The target was sigma-70 region 2 from Cyanophyceae.

Target sequence: MNTPVKQNVKLETLKLFQEYEKNPKTRLRNKILELNFGLVRREAHHWVHQCPESYEDLVQVGSLGLIRAIERFSIGKGHAFSSFAIPYIRGEIQHYLREKNIQFVFPDAG

Starting nanobody, numbered sequentially along the chain: QVQLQESGGGLVQPGGSLRLSCAASGTGSNIFFIGWYRQAPGKERELVASIIGDTIISYAESVEGRFTISRDNVKNTLYLQMNSLKPEDTAMYYCRDYVYDSWGQGTQVTVSS

Computed backbone of the complex, before any changes:
């Protein structure tokens, strides 16, 4: 019986970060991104029912947050990557929504 | 919601070339995060190449310099140009859209000799 996917993701993510800190190749960054992309989907699903923006746009914006989290994460701080990454993903989506609301609130009068 | 259909596989001699296509249809015509995986018999699927947006491209070390991923946003189609093929490239090749977490049915590539 295989280990649940969530447990494999956590362990594999740790191993990838150990390699990434030694040799920060784009391939390793993208593997971590691939493995953890469900975090972006989950955040986008939360917001898609609360705003007029498309799921695809929310995912694109959230993925920038995940990338930034990958590039800033340090293994030695004792936090799981998912807990570290969620604020980055959410922050990018929230920033995007504020910019859209600012643009929408100040329409061209004529 | 997105449906993916691969094509372009076949039998080729070592050193040959193939171009795989993955056509996307259904909800969301925009291919944002999509990639190619392969699975040889008795092995797990492995990432071959992926593209995020227009510019973030990644390759497995075993294919770097030989394979090129690209896409056509008008046709909603992902491509994999495979050059200098080796017997080790023999596998079922799948495309995957990460936005909807969808997989295609696969196309077989066989490099024989």

Nothing here was measured: every structure and every effect on binding is a computed prediction.

The first variant, Y59W+V99H, was expected to hurt badly. In the starting design, the binder's V99 in CDR3 lay against target Y55 and V59, with its backbone hydrogen-bonded to Y55, while the binder's Y59 in CDR2 only grazed target R27. With larger rings at both positions, the nanobody had no reliable placement on the target. Histidine may have been a poor fit for the valine's spot, but the two mutations could not be judged separately.

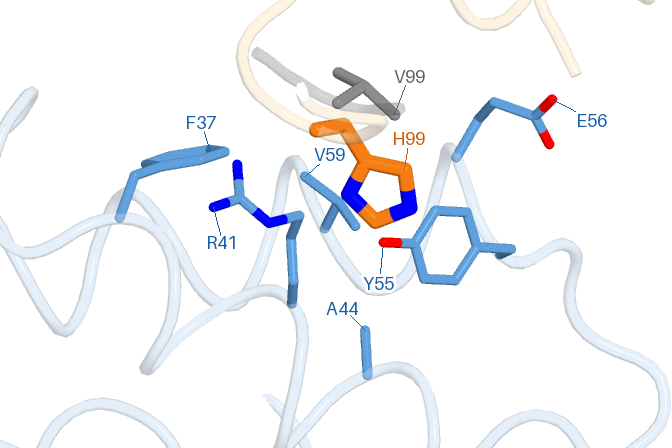
V99H, with the variant laid onto the earlier design's pose near target Y55, E56 and V59, showing the old side chain in gray, the new one in orange and target residues in blue. Here and below, any dashes link polar atoms that lie close in one sampled model; the description keeps to bonds found in a majority of the models.

N30L+I52S was also expected to hurt, though less severely. Position 30, in the binder's CDR1, made no lasting contact as either asparagine or leucine. I52 in CDR2 had rested on target L33, and the small, polar serine gave that up, while binder F32 also lost touch with target S63. The missing hydrophobic contact at 52 was the likelier cause, although it was not tested alone.

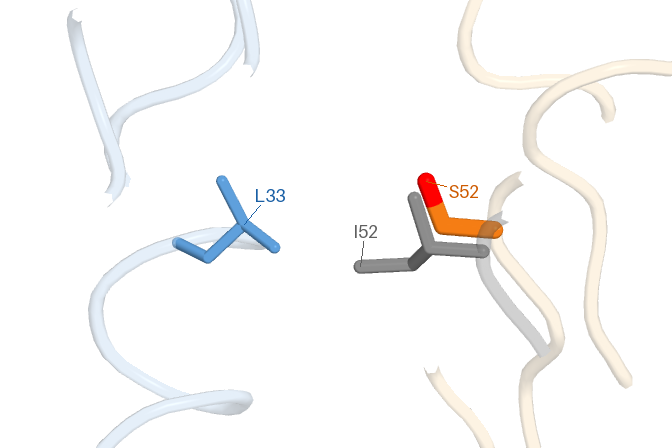
I52S beside target L33.

F33M+V99L was expected to do serious damage. The binder's F33 in CDR1 had packed against target E34 and F37, and V99 against target Y55 and V59. Both replacements were still hydrophobic, yet no dependable binding pose emerged. Methionine lacks a flat ring and leucine branches farther from the backbone than valine, so shape may have mattered at either site.

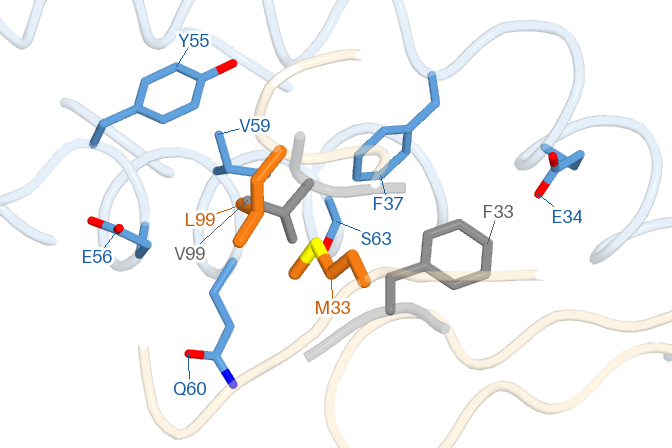
V99L and F33M among target E34, F37, Y55 and V59.

With S29F, no real change was expected. The serine, in CDR1, had no regular partner on the target, and the phenylalanine merely brushed target E56. A large hydrophobic side chain probably had little to offer where it found so little surface to cover. The starting sequence remained the working design.

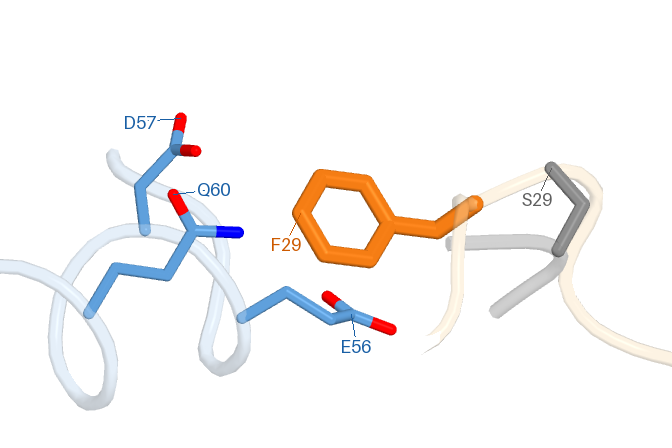
S29F near target E56, D57 and Q60.

S29F+F33Y was expected to help, and it became the working design. F29 again only skimmed target E56. The binder's Y33 kept its ring against target F37, with its other contact moving from target E34 to L33 in this model. Since S29F alone had been neutral, the gain probably came from the tyrosine, alone or together with F29. Tyrosine preserves aromatic packing and adds a polar tip, though no new hydrogen bond appeared to explain the benefit.

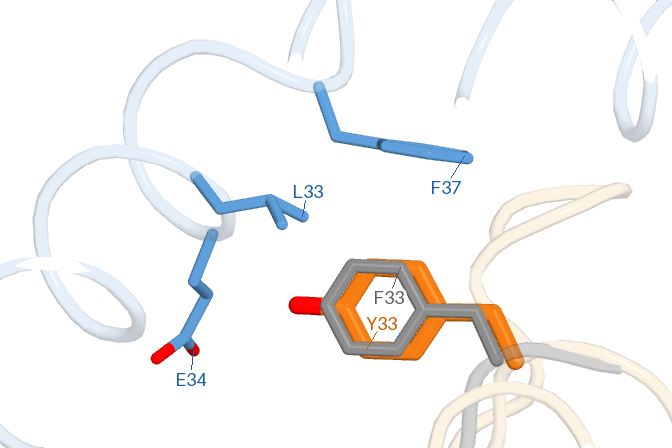
F33Y beside target L33, E34 and F37.

V99T was expected to help as well, and was carried forward. Threonine kept the valine's backbone hydrogen bond to target Y55 and its packing on Y55 and V59, and added contact with target E56. Nearby, binder D101 gained a salt bridge to target R41. Threonine has nearly the shape of valine, with a hydroxyl in place of one methyl, which plausibly suited a site that was part hydrophobic and part charged.

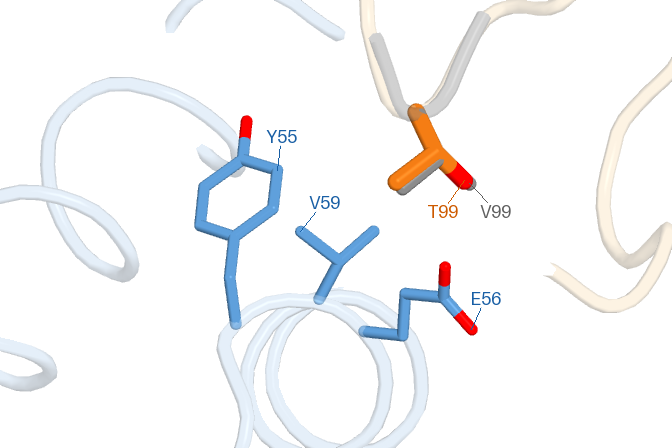
V99T against target Y55, E56 and V59.

N30R, in the binder's CDR1, was expected to make little difference and was not kept. The asparagine now lay just within reach of target E56, and the arginine touched it no more firmly. A positive charge near a glutamate can look promising, but no salt bridge formed.

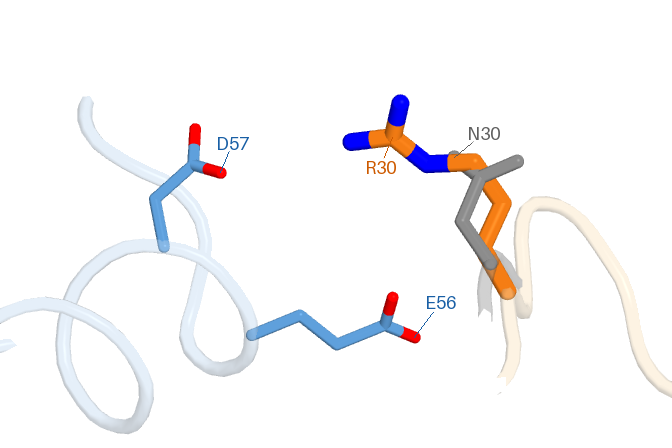
N30R near target E56 and D57.

For G28D+N30A, the expectation was that it would hurt a great deal. Both CDR1 residues lost their faint contact with target E56, while binder F29 settled onto that glutamate. Such small contact changes did not explain so large a drop. The aspartate may have been repelled by the acidic surface, or the loop may have needed glycine's flexibility, but the alanine could also have contributed.

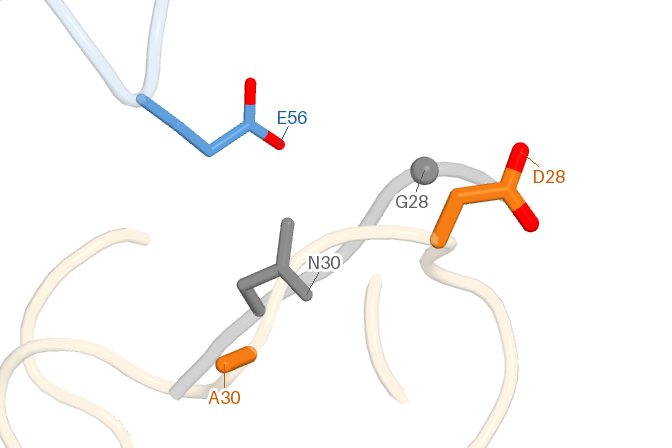
G28D and N30A near target E56.

I56L+T99D was expected to hurt heavily, and left the nanobody without a trustworthy pose. The binder's I56 in CDR2 had made only glancing contact with target R29, N30 and I67, whereas T99 had been seated against target Y55, E56 and V59. An aspartate there would put a negative charge beside E56 and remove the threonine's methyl group. That was a plausible cause, although I56L could not be cleared.

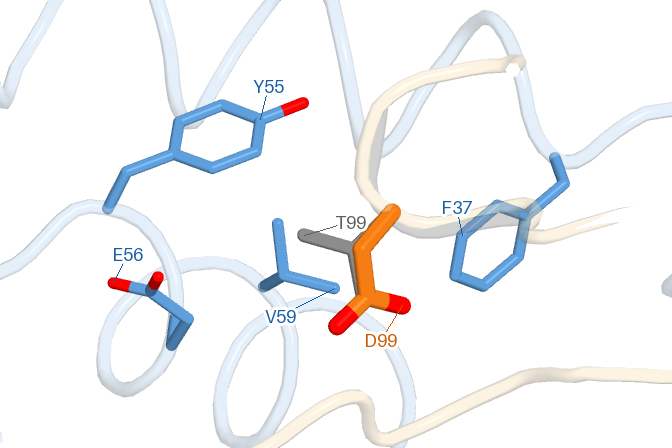
T99D among target F37, Y55, E56 and V59.

Y98N was expected to hurt. The binder's Y98 in CDR3 had packed on target E34 and F37, hydrogen-bonded to E34, and made a backbone hydrogen bond to target R41. Asparagine kept the backbone bond and added another hydrogen bond to R41, but lost the E34 and F37 contacts, and the salt bridge from binder D101 to R41 went too. Binder Y37, in the framework, picked up packing on E34. These new contacts apparently could not make up for the ring.

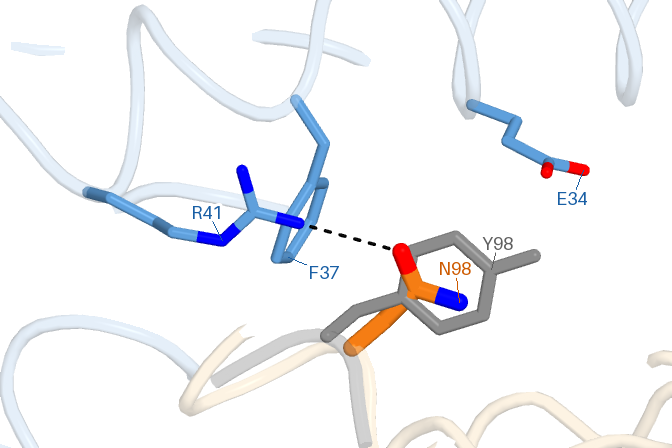
Y98N beside target E34, F37 and R41.

Y98F+T99R was expected to hurt severely. Phenylalanine removed the hydroxyl available for bonding to target E34, and arginine put a long, charged side chain where threonine had fitted against target Y55, E56 and V59. The modelled complex was too uncertain to read contacts from, so neither mutation could be singled out. Any attraction between the arginine and E56 was evidently not enough to rescue the pair.

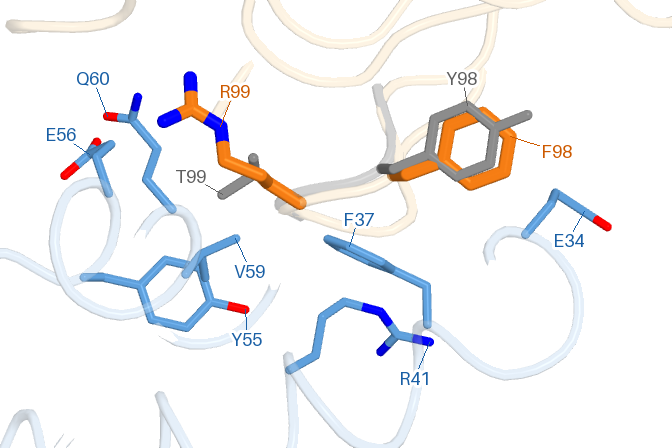
T99R and Y98F among target E34, F37, R41, Y55 and E56.

I52L was expected to help, and it joined the working design. Like the isoleucine before it, the leucine lay against target L33, and now binder I56 packed on L33 too. The two side chains have the same size and differ in where they branch. Moving the branch outward may have let CDR2 close more snugly around this hydrophobic spot.

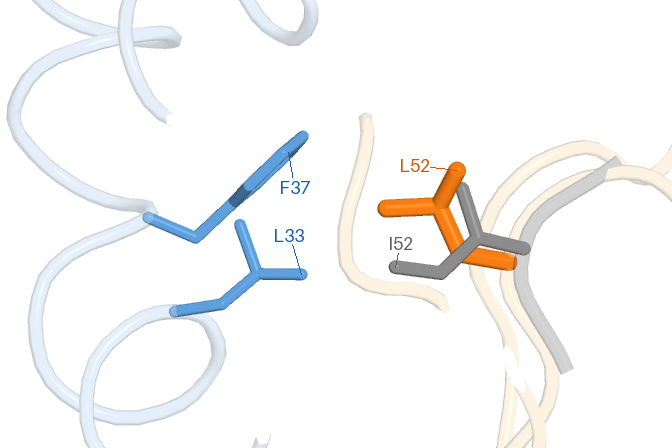
I52L near target L33 and F37.

Y33F+L52I, which restored two starting residues, was expected to hurt markedly. The binder's Y33 had been lying against target E34 and F37, and the phenylalanine instead touched target L33 and F37. Isoleucine at 52 still reached L33, but binder I56 no longer packed there, and binder Y98 lost its hydrogen bond to E34. The result agreed with the earlier gains at these two positions and suggested that they also helped to seat their neighbours.

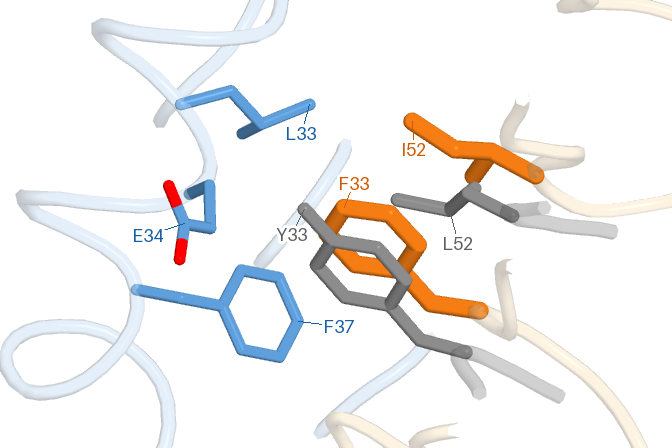
Y33F and L52I beside target L33, E34 and F37.

A single mutation, Y33S, was expected to hurt greatly. Serine still touched target F37 but no longer packed on E34, and binder F32 lost its contact with target S63. Because serine retains a hydroxyl, a polar group alone was evidently not enough here. The reach and broad face of the aromatic ring seemed to be needed.

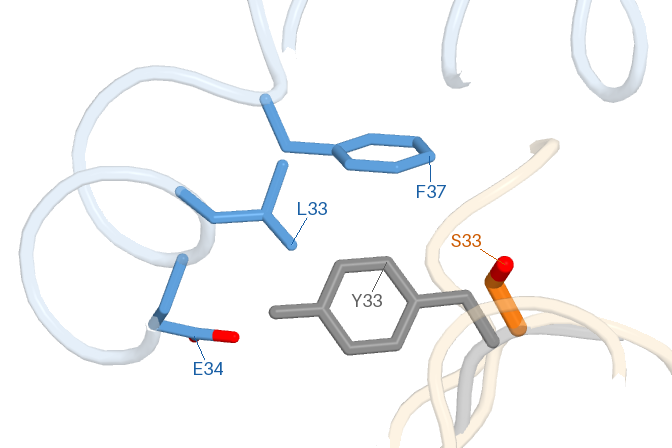
Y33S near target L33, E34 and F37.

L52W was expected to hurt sharply. Where leucine had packed only on target L33, tryptophan spread over L33, E34 and F37. The binder's Y33 gained contacts with target V59 and Q60 and a hydrogen bond to S63. Meanwhile, binder F32 lost target S63, binder I56 lost target L33, and binder Y98 lost its hydrogen bond to target E34. The bulky ring probably crowded its neighbours out of a better arrangement, a reminder that new contacts can come at the cost of more useful ones.

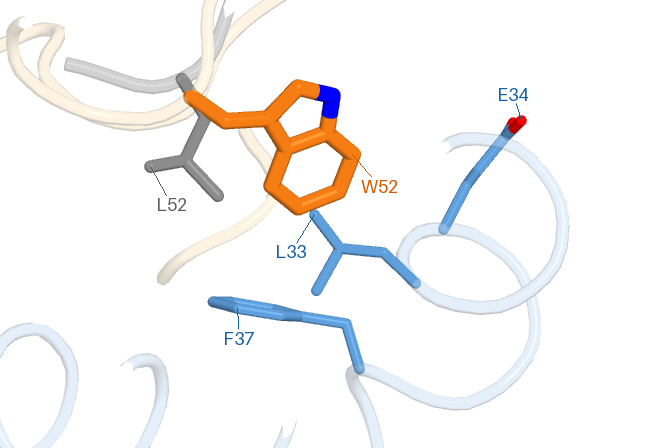
L52W against target L33, E34 and F37.

Y33I+S58D was expected to hurt considerably. Isoleucine at 33 kept contact with target F37 but not E34. In CDR2, S58 had hydrogen-bonded to the target's N30, whereas the aspartate only grazed target T26 and N30. The whole nanobody shifted, and binder F32 and I56 lost their packing on target S63 and L33, respectively. Losing the ring at 33 fitted the Y33S result, but the broken hydrogen bond may have shared the blame.

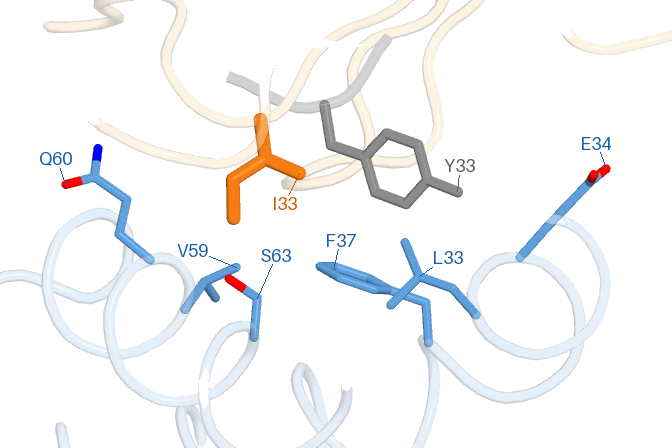
Y33I among target L33, E34, F37 and S63.

Y98D was expected to hurt by a wide margin. The backbone hydrogen bond to target R41 survived, but the ring's packing on target E34 and F37 disappeared, and a negative charge now sat near E34 in place of a hydrogen bond. Binder D101 lost its salt bridge to R41, and binder F32 gained contact with target V59. The similarly sized but neutral asparagine had cost less, which pointed to charge repulsion on top of the lost ring.

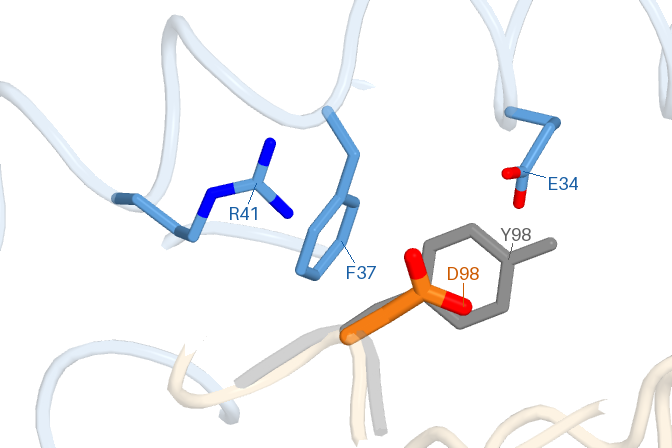
Y98D beside target E34, F37 and R41.

Y33S+Y98H was expected to do substantial harm. Serine at 33 again kept only its contact with target F37, and binder S58 lost its hydrogen bond to target N30. Histidine at 98, however, reproduced the tyrosine's packing on target E34 and F37 and its hydrogen bonds to E34 and R41. Y33S had been very damaging by itself and could account for the outcome, so the effect of histidine alone stayed unknown.

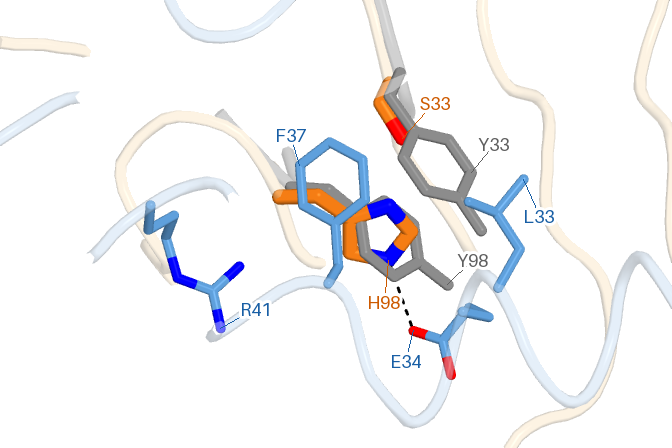
Y98H and Y33S among target L33, E34, F37 and R41.

F29H was expected to leave binding about the same, and was not adopted. Phenylalanine had hardly reached target E56, whereas histidine packed on it and hydrogen-bonded to target S54. Binder T27 also gained a hydrogen bond to E56. The contacts alone did not explain the lack of benefit, though hydrogen bonds at an exposed edge often do little more than replace bonds to water.

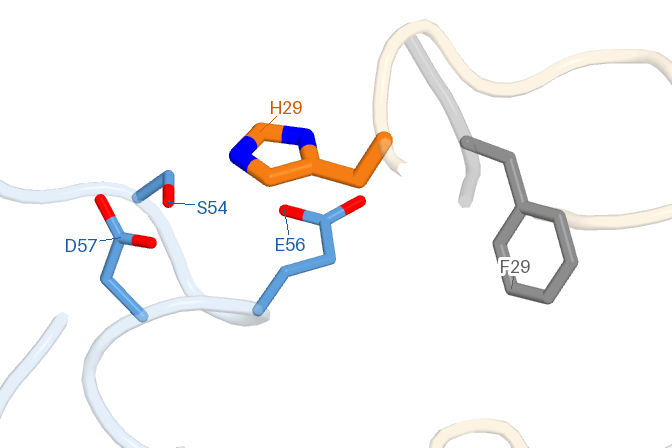
F29H near target S54, E56 and D57.

The best design overall carried S29F+F33Y+I52L+V99T. It was predicted to be far better than the starting nanobody, and its interface was modelled with confidence.

Final sequence: QVQLQESGGGLVQPGGSLRLSCAASGTGFNIFYIGWYRQAPGKERELVASILGDTIISYAESVEGRFTISRDNVKNTLYLQMNSLKPEDTAMYYCRDYTYDSWGQGTQVTVSS

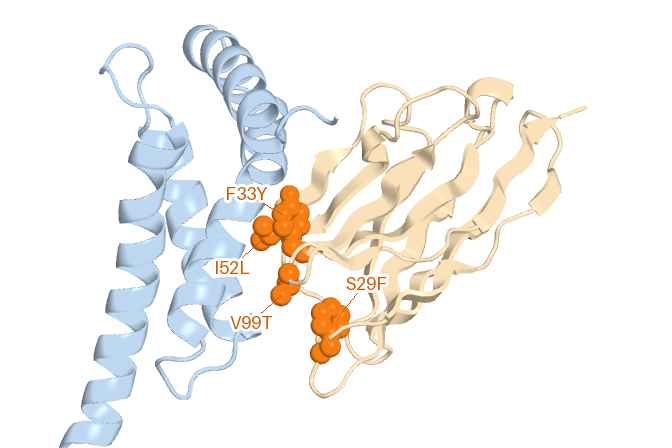
The whole final complex, with the target in pale blue, the binder in pale orange and the side chains that differ from the start as orange spheres.

On this helical target, the predictions favored aromatic rings over target E34 and F37, supplied by tyrosines at binder positions 33 and 98, with Y98 also hydrogen-bonding to E34. Beside them, target L33 was best served by a medium-sized aliphatic side chain, leucine at binder position 52, supported by I56. Against target Y55, E56 and V59, the preferred residue at binder position 99 was small and branched next to the backbone, with threonine ahead of valine. Every other replacement there came with a loss of any reliable pose, though always alongside a second mutation.

Further contacts surrounded this core in the final model. Binder F32 packed on target Q60 and S63, and binder Y100 packed on target Y55 and E56 and hydrogen-bonded to E56. Binder Y37 and S58 hydrogen-bonded to target E34 and N30, respectively. Salt bridges joined binder E61 to target R27, binder R96 to target E34, and binder D101 to target R41, although R96 also lay near the like-charged R41. None of these binder residues was mutated alone, so their individual worth was untested.

The predictions argued against small side chains at binder positions 33 and 98, against a negative charge facing target E34, and against tryptophan, and probably serine, at position 52. Single mutations at binder positions 29 and 30 made little difference, although changing 28 and 30 together was costly. What the predictions favored most were subtle changes to residues already in the interface, which kept their size and refined their shape or polarity.